The target was a YCII-related domain-containing protein from Verrucomicrobiota, possibly a single domain of it: MKYALLVHQAQEYFDRPKDPAMASAGRAYGDALQAAGLLIGGGGLEAPQTATTVTLRDGKRHVHDGPYAETKEYLAGFAIIDAPNLDVALEWAARHPLAGHASIEVRPLLGSHFALGTAK

The starting design was a 67-residue minibinder: RRRFRRRNRRNGPLSDAQLAAFLDAFVDAMLDGDVDPEDFVPILANFTGLDPEEAREYLLELLEERR

Predicted starting complex, target first:
Amino acid sequence: MKYALLVHQAQEYFDRPKDPAMASAGRAYGDALQAAGLLIGGGGLEAPQTATTVTLRDGKRHVHDGPYAETKEYLAGFAIIDAPNLDVALEWAARHPLAGHASIEVRPLLGSHFALGTAK
Amino acid sequence: RRRFRRRNRRNGPLSDAQLAAFLDAFVDAMLDGDVDPEDFVPILANFTGLDPEEAREYLLELLEERR
């Protein structure tokens, strides 16, 4: 079953200077998922202030700078994995290098009708 | 003293190949001096489920072998 692993963290962690070890950890985590044959895709995201949000209201496009909503945590990254069950997905979420301060949300994808790549 | 780590490895799905793939991303960076090994210890401990001291011992052995 395909799961989204959604990484959420407080704004303060986006404001900190880059940590080379943590940047390398994100790549290492992805490589481990790929070695397990689970990785479909994913990546880290830039800080929420770089986001642009679009809505359609009364047939008109509205474009807003910034993240979708004001919240305690913002999306920092994501992975799409093909895991045999939820327990395996949760184990991998716990292994995420940011799990010590971020919240890793595990959510099943809607059915196989999505056009996604295959795990290796 | 910490010998149980070899017998008490997490029973999760982490294979040797998965662990090797995780480590390969760091080893060259640490050998080149781009990443301080001390900064990696807590990351490795979290990924493997090892205690930080066990993770440090494992990392130092690995760096010695790959030197």

The target site comprised an alanine-rich helical stretch from Pro20 to Ala36, a second helical patch including Glu91, Trp92 and Arg95, and nearby loop residues such as Leu38, Pro84, His96 and Pro97. The binder met it with two helices and adjoining loops. All structures and binding effects were computed, not measured. Each trial mutated the baseline, the best binder so far.

## Trial 1: positions 21 and 35

After mutation of alanine 21 to tyrosine and valine 35 to isoleucine, the binder showed a predicted loss in affinity. Binder Ala21 had rested on target Asp31, and Val35 on target Pro20 and Ala21. Either larger side chain may have crowded its site, but no reliable pose emerged.

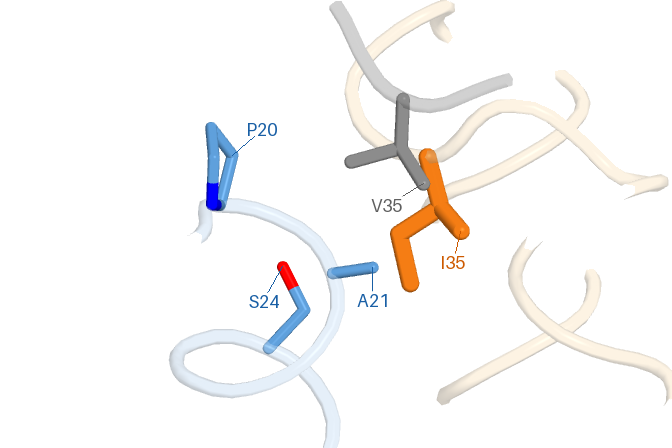
Valine 35 to isoleucine near target Pro20, Ala21 and Ser24, with the old side chain gray, the new one orange and target residues blue. These views use one predicted model apiece and draw its polar contacts as dashes; the discussion ignores those that don't recur across predictions.

## Trial 2: position 18

With glutamine 18 changed to serine, the modelled interface was better than the baseline's. In the first helix, glutamine had packed against target Ala36 and Trp92. Serine kept Trp92, touched Ala32 and hydrogen-bonded to its backbone. Binder Asn11 also gained contacts with target Leu38 and Pro84 and a backbone hydrogen bond to Trp92, suggesting that the shorter side chain let the loop settle. The mutation was kept.

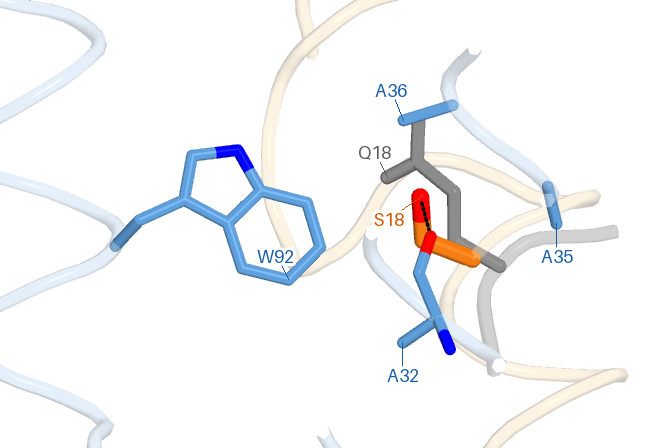
Glutamine 18 to serine near target Ala32, Ala36 and Trp92.

## Trial 3: positions 13, 14 and 46

Predicted binding after mutation of proline 13 to histidine, leucine 14 to valine and asparagine 46 to tryptophan was far worse. The two loop residues had lain against target Arg95, with Pro13 also covering Glu91 and Trp92, while Asn46 had hydrogen-bonded to the backbone of target His96. The variant could not be placed with confidence.

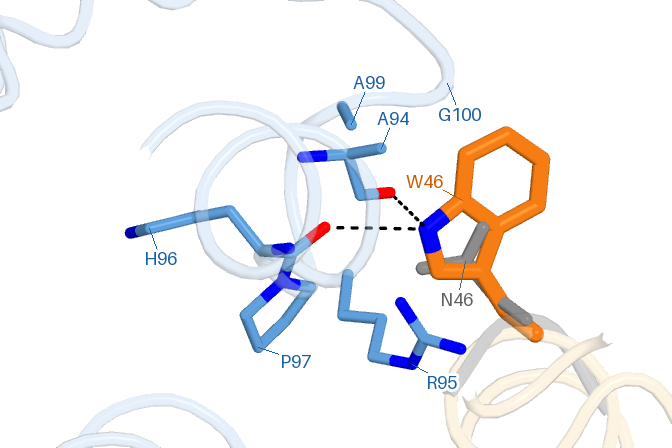
Asparagine 46 to tryptophan near target Arg95, His96 and Pro97.

## Trial 4: positions 13, 40 and 47

Changing proline 13 to lysine, phenylalanine 40 to histidine and phenylalanine 47 to leucine brought a large predicted loss in affinity. Binder Phe40 had touched target Ala21 and Ser24, and Phe47 had packed against target Tyr29, Trp92 and Arg95. Leucine may have filled that aromatic site poorly, but no dependable pose was available to check.

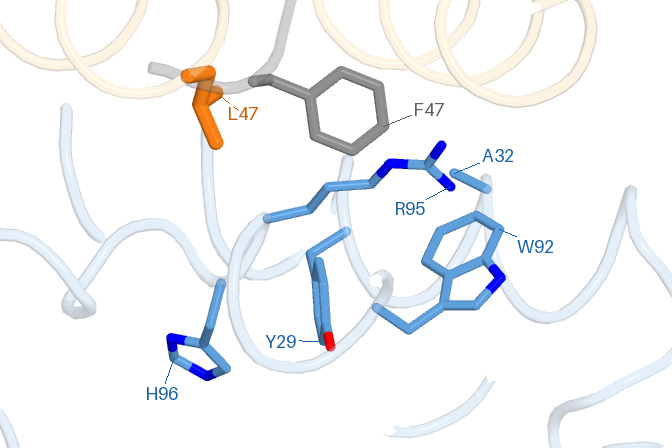
Phenylalanine 47 to leucine near target Tyr29, Trp92 and Arg95.

## Trial 5: positions 12 and 25

With glycine 12 and alanine 25 both changed to serine, the computed interface improved. Position 12 still only grazed target Glu91 and Trp92. Ser25 stayed against target Ala28 and added a hydrogen bond to Asp31, a plausible source of the gain, although binder Ser18 lost its contacts with target Ala32. Both mutations were kept.

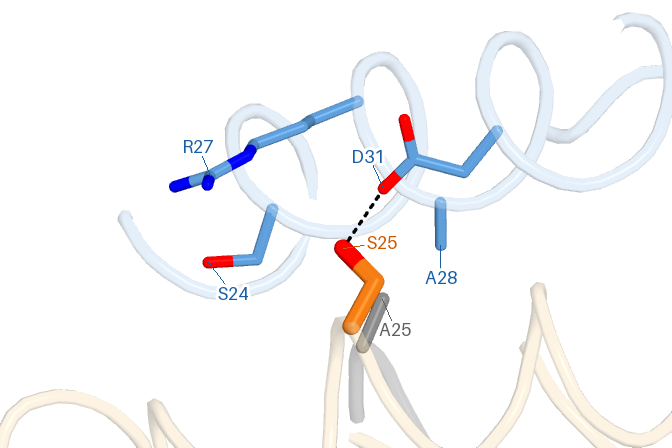
Alanine 25 to serine near target Ala28 and Asp31.

## Trial 6: positions 11, 21 and 26

Predicted binding after mutation of asparagine 11 to histidine, alanine 21 to serine and phenylalanine 26 to glutamate was much weaker, with no trustworthy pose. Binder Phe26 had covered target Ala25 and Ala28, whose methyl groups offer a charge no partner. Disturbing the Asn11 loop or the position 21 contact could also have contributed.

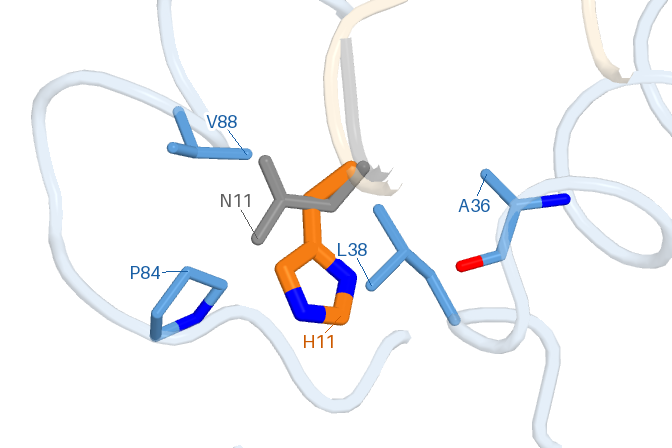
Asparagine 11 to histidine near target Leu38, Pro84 and Val88.

## Trial 7: positions 13 and 18

After mutation of proline 13 to glycine and serine 18 to proline, predicted affinity fell. Binder Pro18 added packing against target Ala32 and Ala36, but Gly13 made no lasting contact and Asn11 lost its hold on the target. Flexible glycine may have loosened the loop.

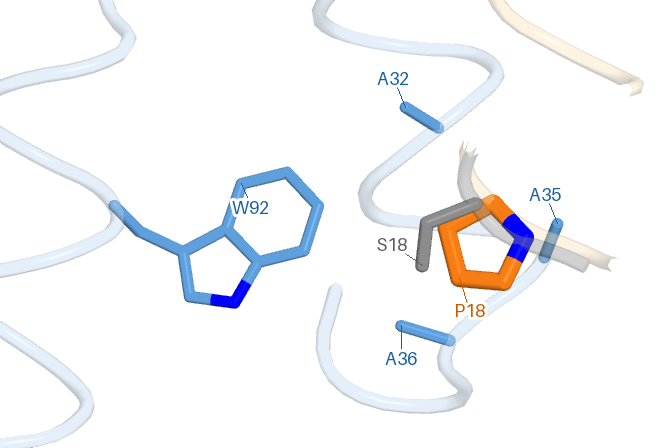
Serine 18 to proline near target Ala32, Ala36 and Trp92.

## Trial 8: position 18

With serine 18 to proline alone, the modelled interface was about equal to the baseline's. Proline again reached target Ala32, Ala36 and Trp92. Binder Ser12 gained a hydrogen bond to target Glu91, while binder Thr48 lost one to target Arg95. This parity pointed to Gly13 as the likely liability in trial 7. Serine was retained.

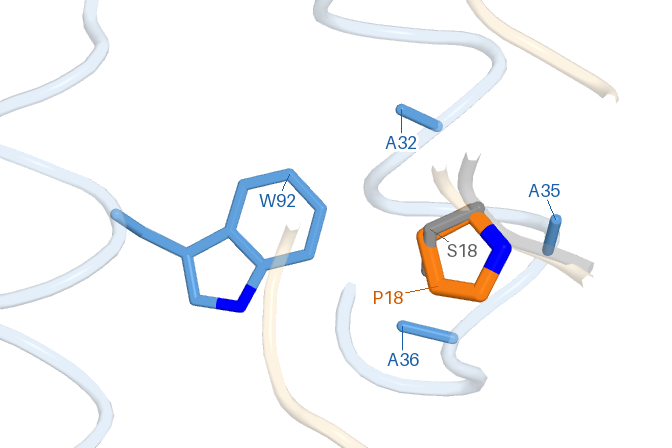
Serine 18 to proline beside target Ala32, Ala35, Ala36 and Trp92.

## Trial 9: positions 13, 22 and 34

Predicted binding after mutation of proline 13 to isoleucine, phenylalanine 22 to glutamine and aspartate 34 to phenylalanine was far worse, and the pose was uncertain. Binder Asp34 had merely brushed target Pro20, whereas Phe22 had spanned target Ala28, Tyr29 and Ala32. Polar glutamine probably suited that surface poorly, though Pro13 was lost too.

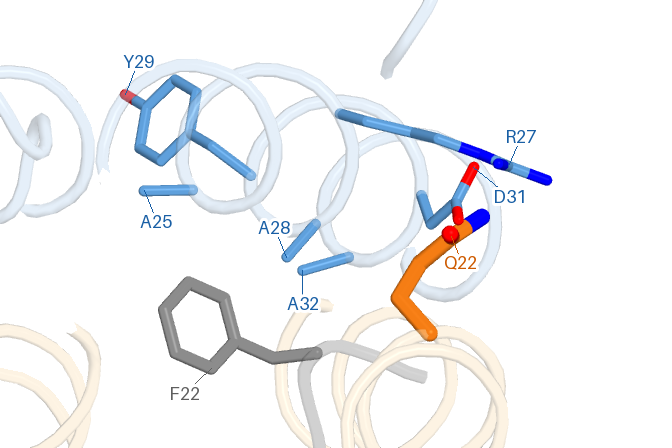
Phenylalanine 22 to glutamine, laid onto the earlier pose, near target Ala28, Tyr29 and Ala32.

## Trial 10: positions 22, 26 and 47

Changing phenylalanine 22 to valine, and phenylalanines 26 and 47 to tyrosine, caused a steep predicted loss in affinity. All three rings had packed against the target. Valine offered less surface, and each tyrosine added a hydroxyl that may have lacked a partner. Without a credible pose, these explanations remained guesses.

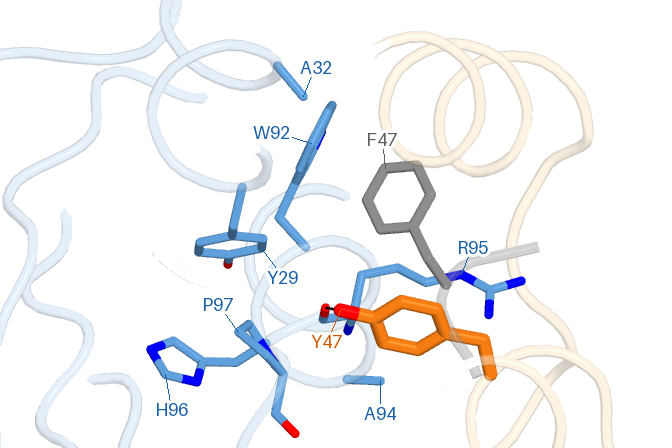
Phenylalanine 47 to tyrosine near target Tyr29, Trp92 and Arg95.

## Trial 11: positions 43 and 46

With isoleucine 43 changed to leucine and asparagine 46 to glutamate, the computed interface was far poorer and no pose was convincing. In the second helix, Ile43 had touched target Ala21, Met22 and Ala25. Glutamate, unlike asparagine, cannot donate a side-chain hydrogen bond, which may have cost the link to target His96.

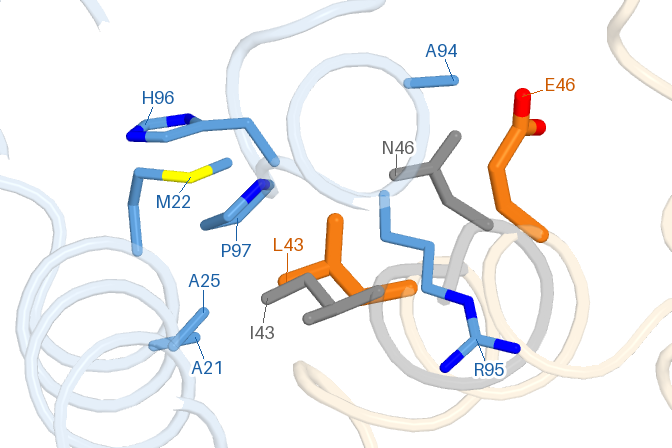
Isoleucine 43 to leucine and asparagine 46 to glutamate near target Met22, Ala25 and His96.

## Trial 12: positions 13 and 47

Predicted binding after mutation of proline 13 to tyrosine and phenylalanine 47 to glutamine was much worse. Both original residues had packed against target Trp92 and Arg95, so this patch lost two nonpolar partners at once. The variant found no reliable placement.

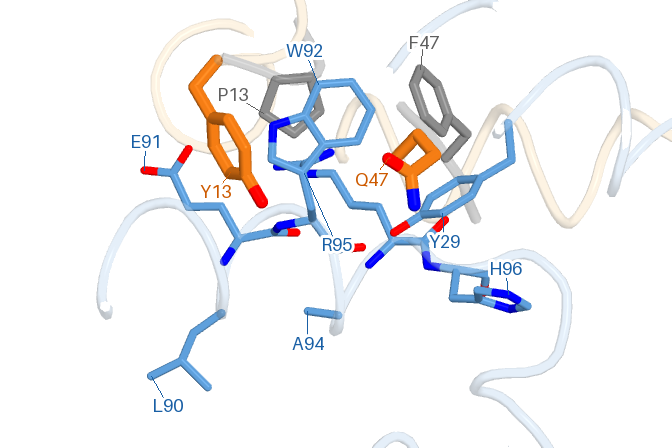
Phenylalanine 47 to glutamine and proline 13 to tyrosine, laid onto the earlier pose, near target Tyr29, Trp92 and Arg95.

## Trial 13: positions 26 and 40

After mutation of phenylalanine 26 to isoleucine and phenylalanine 40 to leucine, the binder showed a predicted gain in affinity. Ile26 kept target Ala28 but gave up Ala25. Leu40 reached target Ala21, which Phe40 no longer touched steadily, and binder Ala17 met target Ala35. Smaller aliphatic side chains may have fitted this alanine-rich face better. Both were kept.

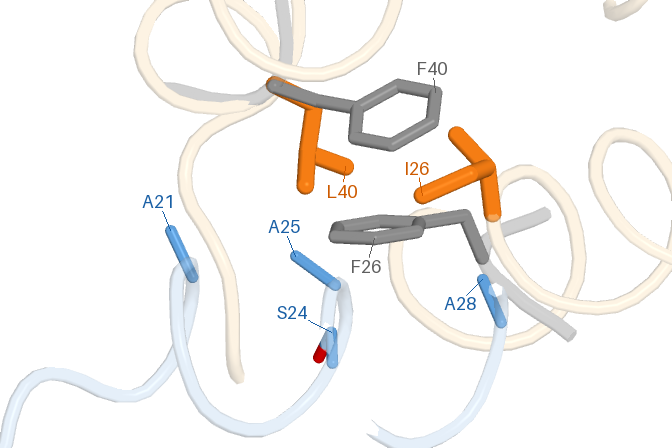
Phenylalanine 26 to isoleucine and phenylalanine 40 to leucine near target Ala21, Ala25 and Ala28.

## Trial 14: position 18

With serine 18 changed to proline on the new baseline, the modelled interface was essentially as good as before. Proline added target Ala32 and Ala36, and binder Ser12 bonded to target Glu91, but binder Ala17 left target Ala35. Extra contacts again brought no clear benefit, and serine stayed.

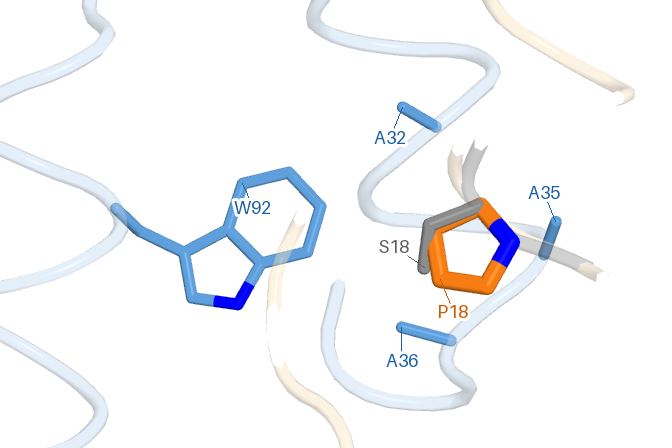
Serine 18 to proline near target Ala32, Ala35, Ala36 and Trp92.

## Trial 15: positions 17, 26 and 43

Predicted binding after mutation of alanine 17 to arginine, isoleucine 26 to leucine and isoleucine 43 to tyrosine was better. Arg17 and Leu26 preserved the contacts with target Ala35 and Ala28, respectively. Tyr43 kept target Ala21 and Ala25 and extended to Met22 and Pro97, while binder Asn46 added a hydrogen bond to the backbone of target Arg95. The ring's reach plausibly helped, though it was not tested alone. All three were kept.

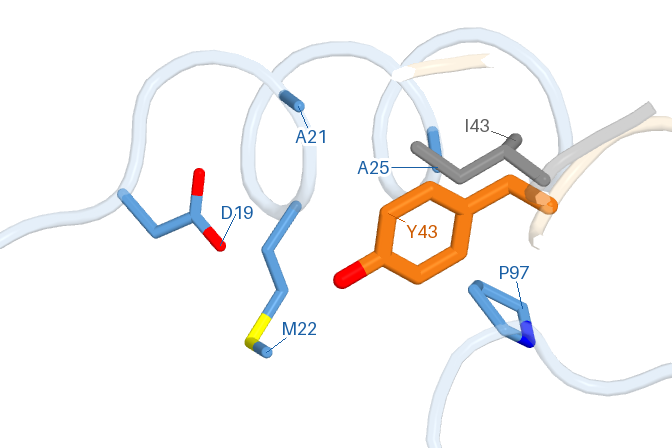
Isoleucine 43 to tyrosine near target Ala21, Met22, Ala25 and Pro97.

## Trial 16: positions 11 and 43

Changing asparagine 11 to isoleucine and tyrosine 43 to leucine lowered predicted affinity. Ile11 lost the packing on target Leu38 and Pro84 and the backbone bond to Trp92, while Leu43 fell short of target Pro97. Either loss could have been responsible.

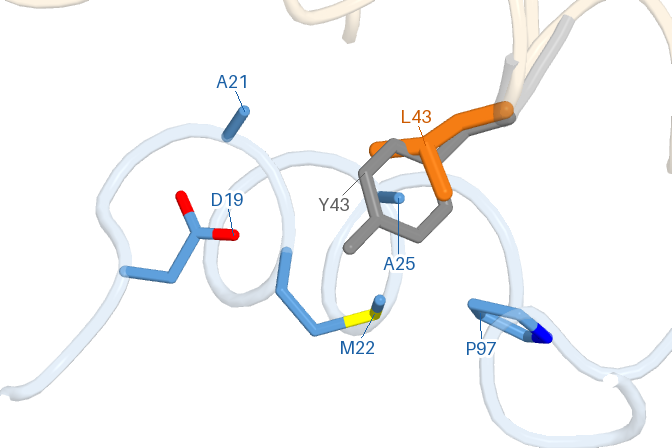
Tyrosine 43 to leucine near target Met22, Ala25 and Pro97.

## Trial 17: positions 17 and 22

With arginine 17 changed to asparagine and phenylalanine 22 to lysine, the computed interface was far worse, with no dependable pose. Binder Arg17 had touched only target Ala35. The likelier problem was a charge replacing the ring against target Ala28, Tyr29 and Ala32.

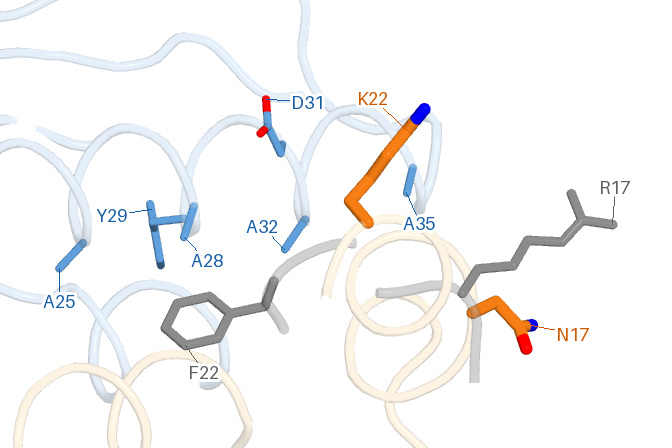
Phenylalanine 22 to lysine and arginine 17 to asparagine, laid onto the earlier pose, near target Tyr29, Ala32 and Ala35.

## Trial 18: positions 11, 18 and 39

Predicted binding after mutation of asparagine 11 to aspartate, serine 18 to lysine and aspartate 39 to phenylalanine was far weaker. Lys18 packed against target Ala32, Ala36 and Trp92, and position 39 still only skimmed target Ala21. However, Asp11 made no steady contact and binder Leu14 left target Arg95, suggesting a displaced loop.

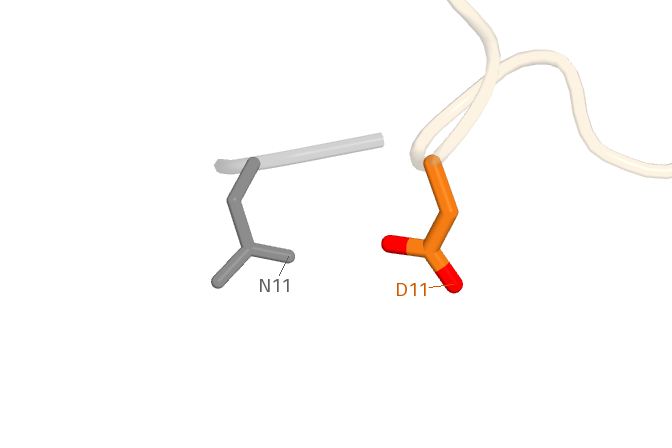
Asparagine 11 to aspartate, with the old binder laid onto the new pose and no target residue close enough to draw.

## The final design

The best design came from trial 15, with a confidently modelled interface and predicted binding far better than at the start: RRRFRRRNRRNSPLSDRSLAAFLDSLVDAMLDGDVDPEDLVPYLANFTGLDPEEAREYLLELLEERR

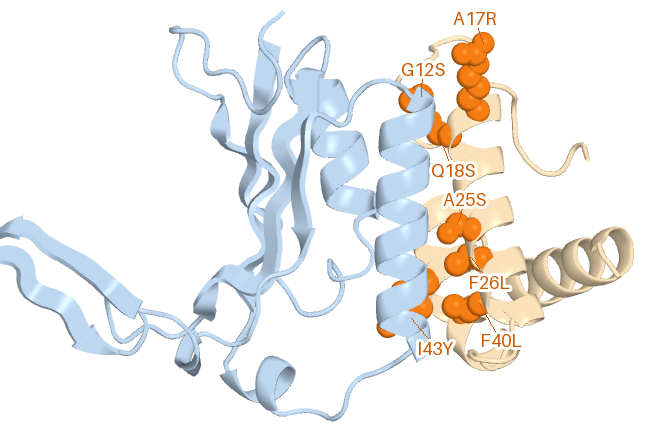
The final complex, with the target pale blue, the binder pale orange and side chains that differ from the start as orange spheres.

The predictions favored a largely nonpolar interface built on binder Phe22, against target Ala28, Tyr29 and Ala32, and Phe47, against target Tyr29, Trp92 and Arg95. In the binder's loop, they favored Asn11 beside target Leu38 and Pro84, with Pro13 and Leu14 over target Arg95. Every variant replacing Asn11, Pro13, Phe22 or Phe47 fared worse, though always alongside other mutations.

Around this core, the preferred binder had serine or proline at 18, leucines at 26 and 40 against the target's alanines, and tyrosine at 43 reaching target Pro97. Its polar side chains had defined partners: target Asp31 for Ser25, and the backbone of target Arg95 and His96 for Asn46. The predictions argued against placing charges on the alanine-rich face, giving up the two core phenylalanines, or loosening the loop beside target Trp92.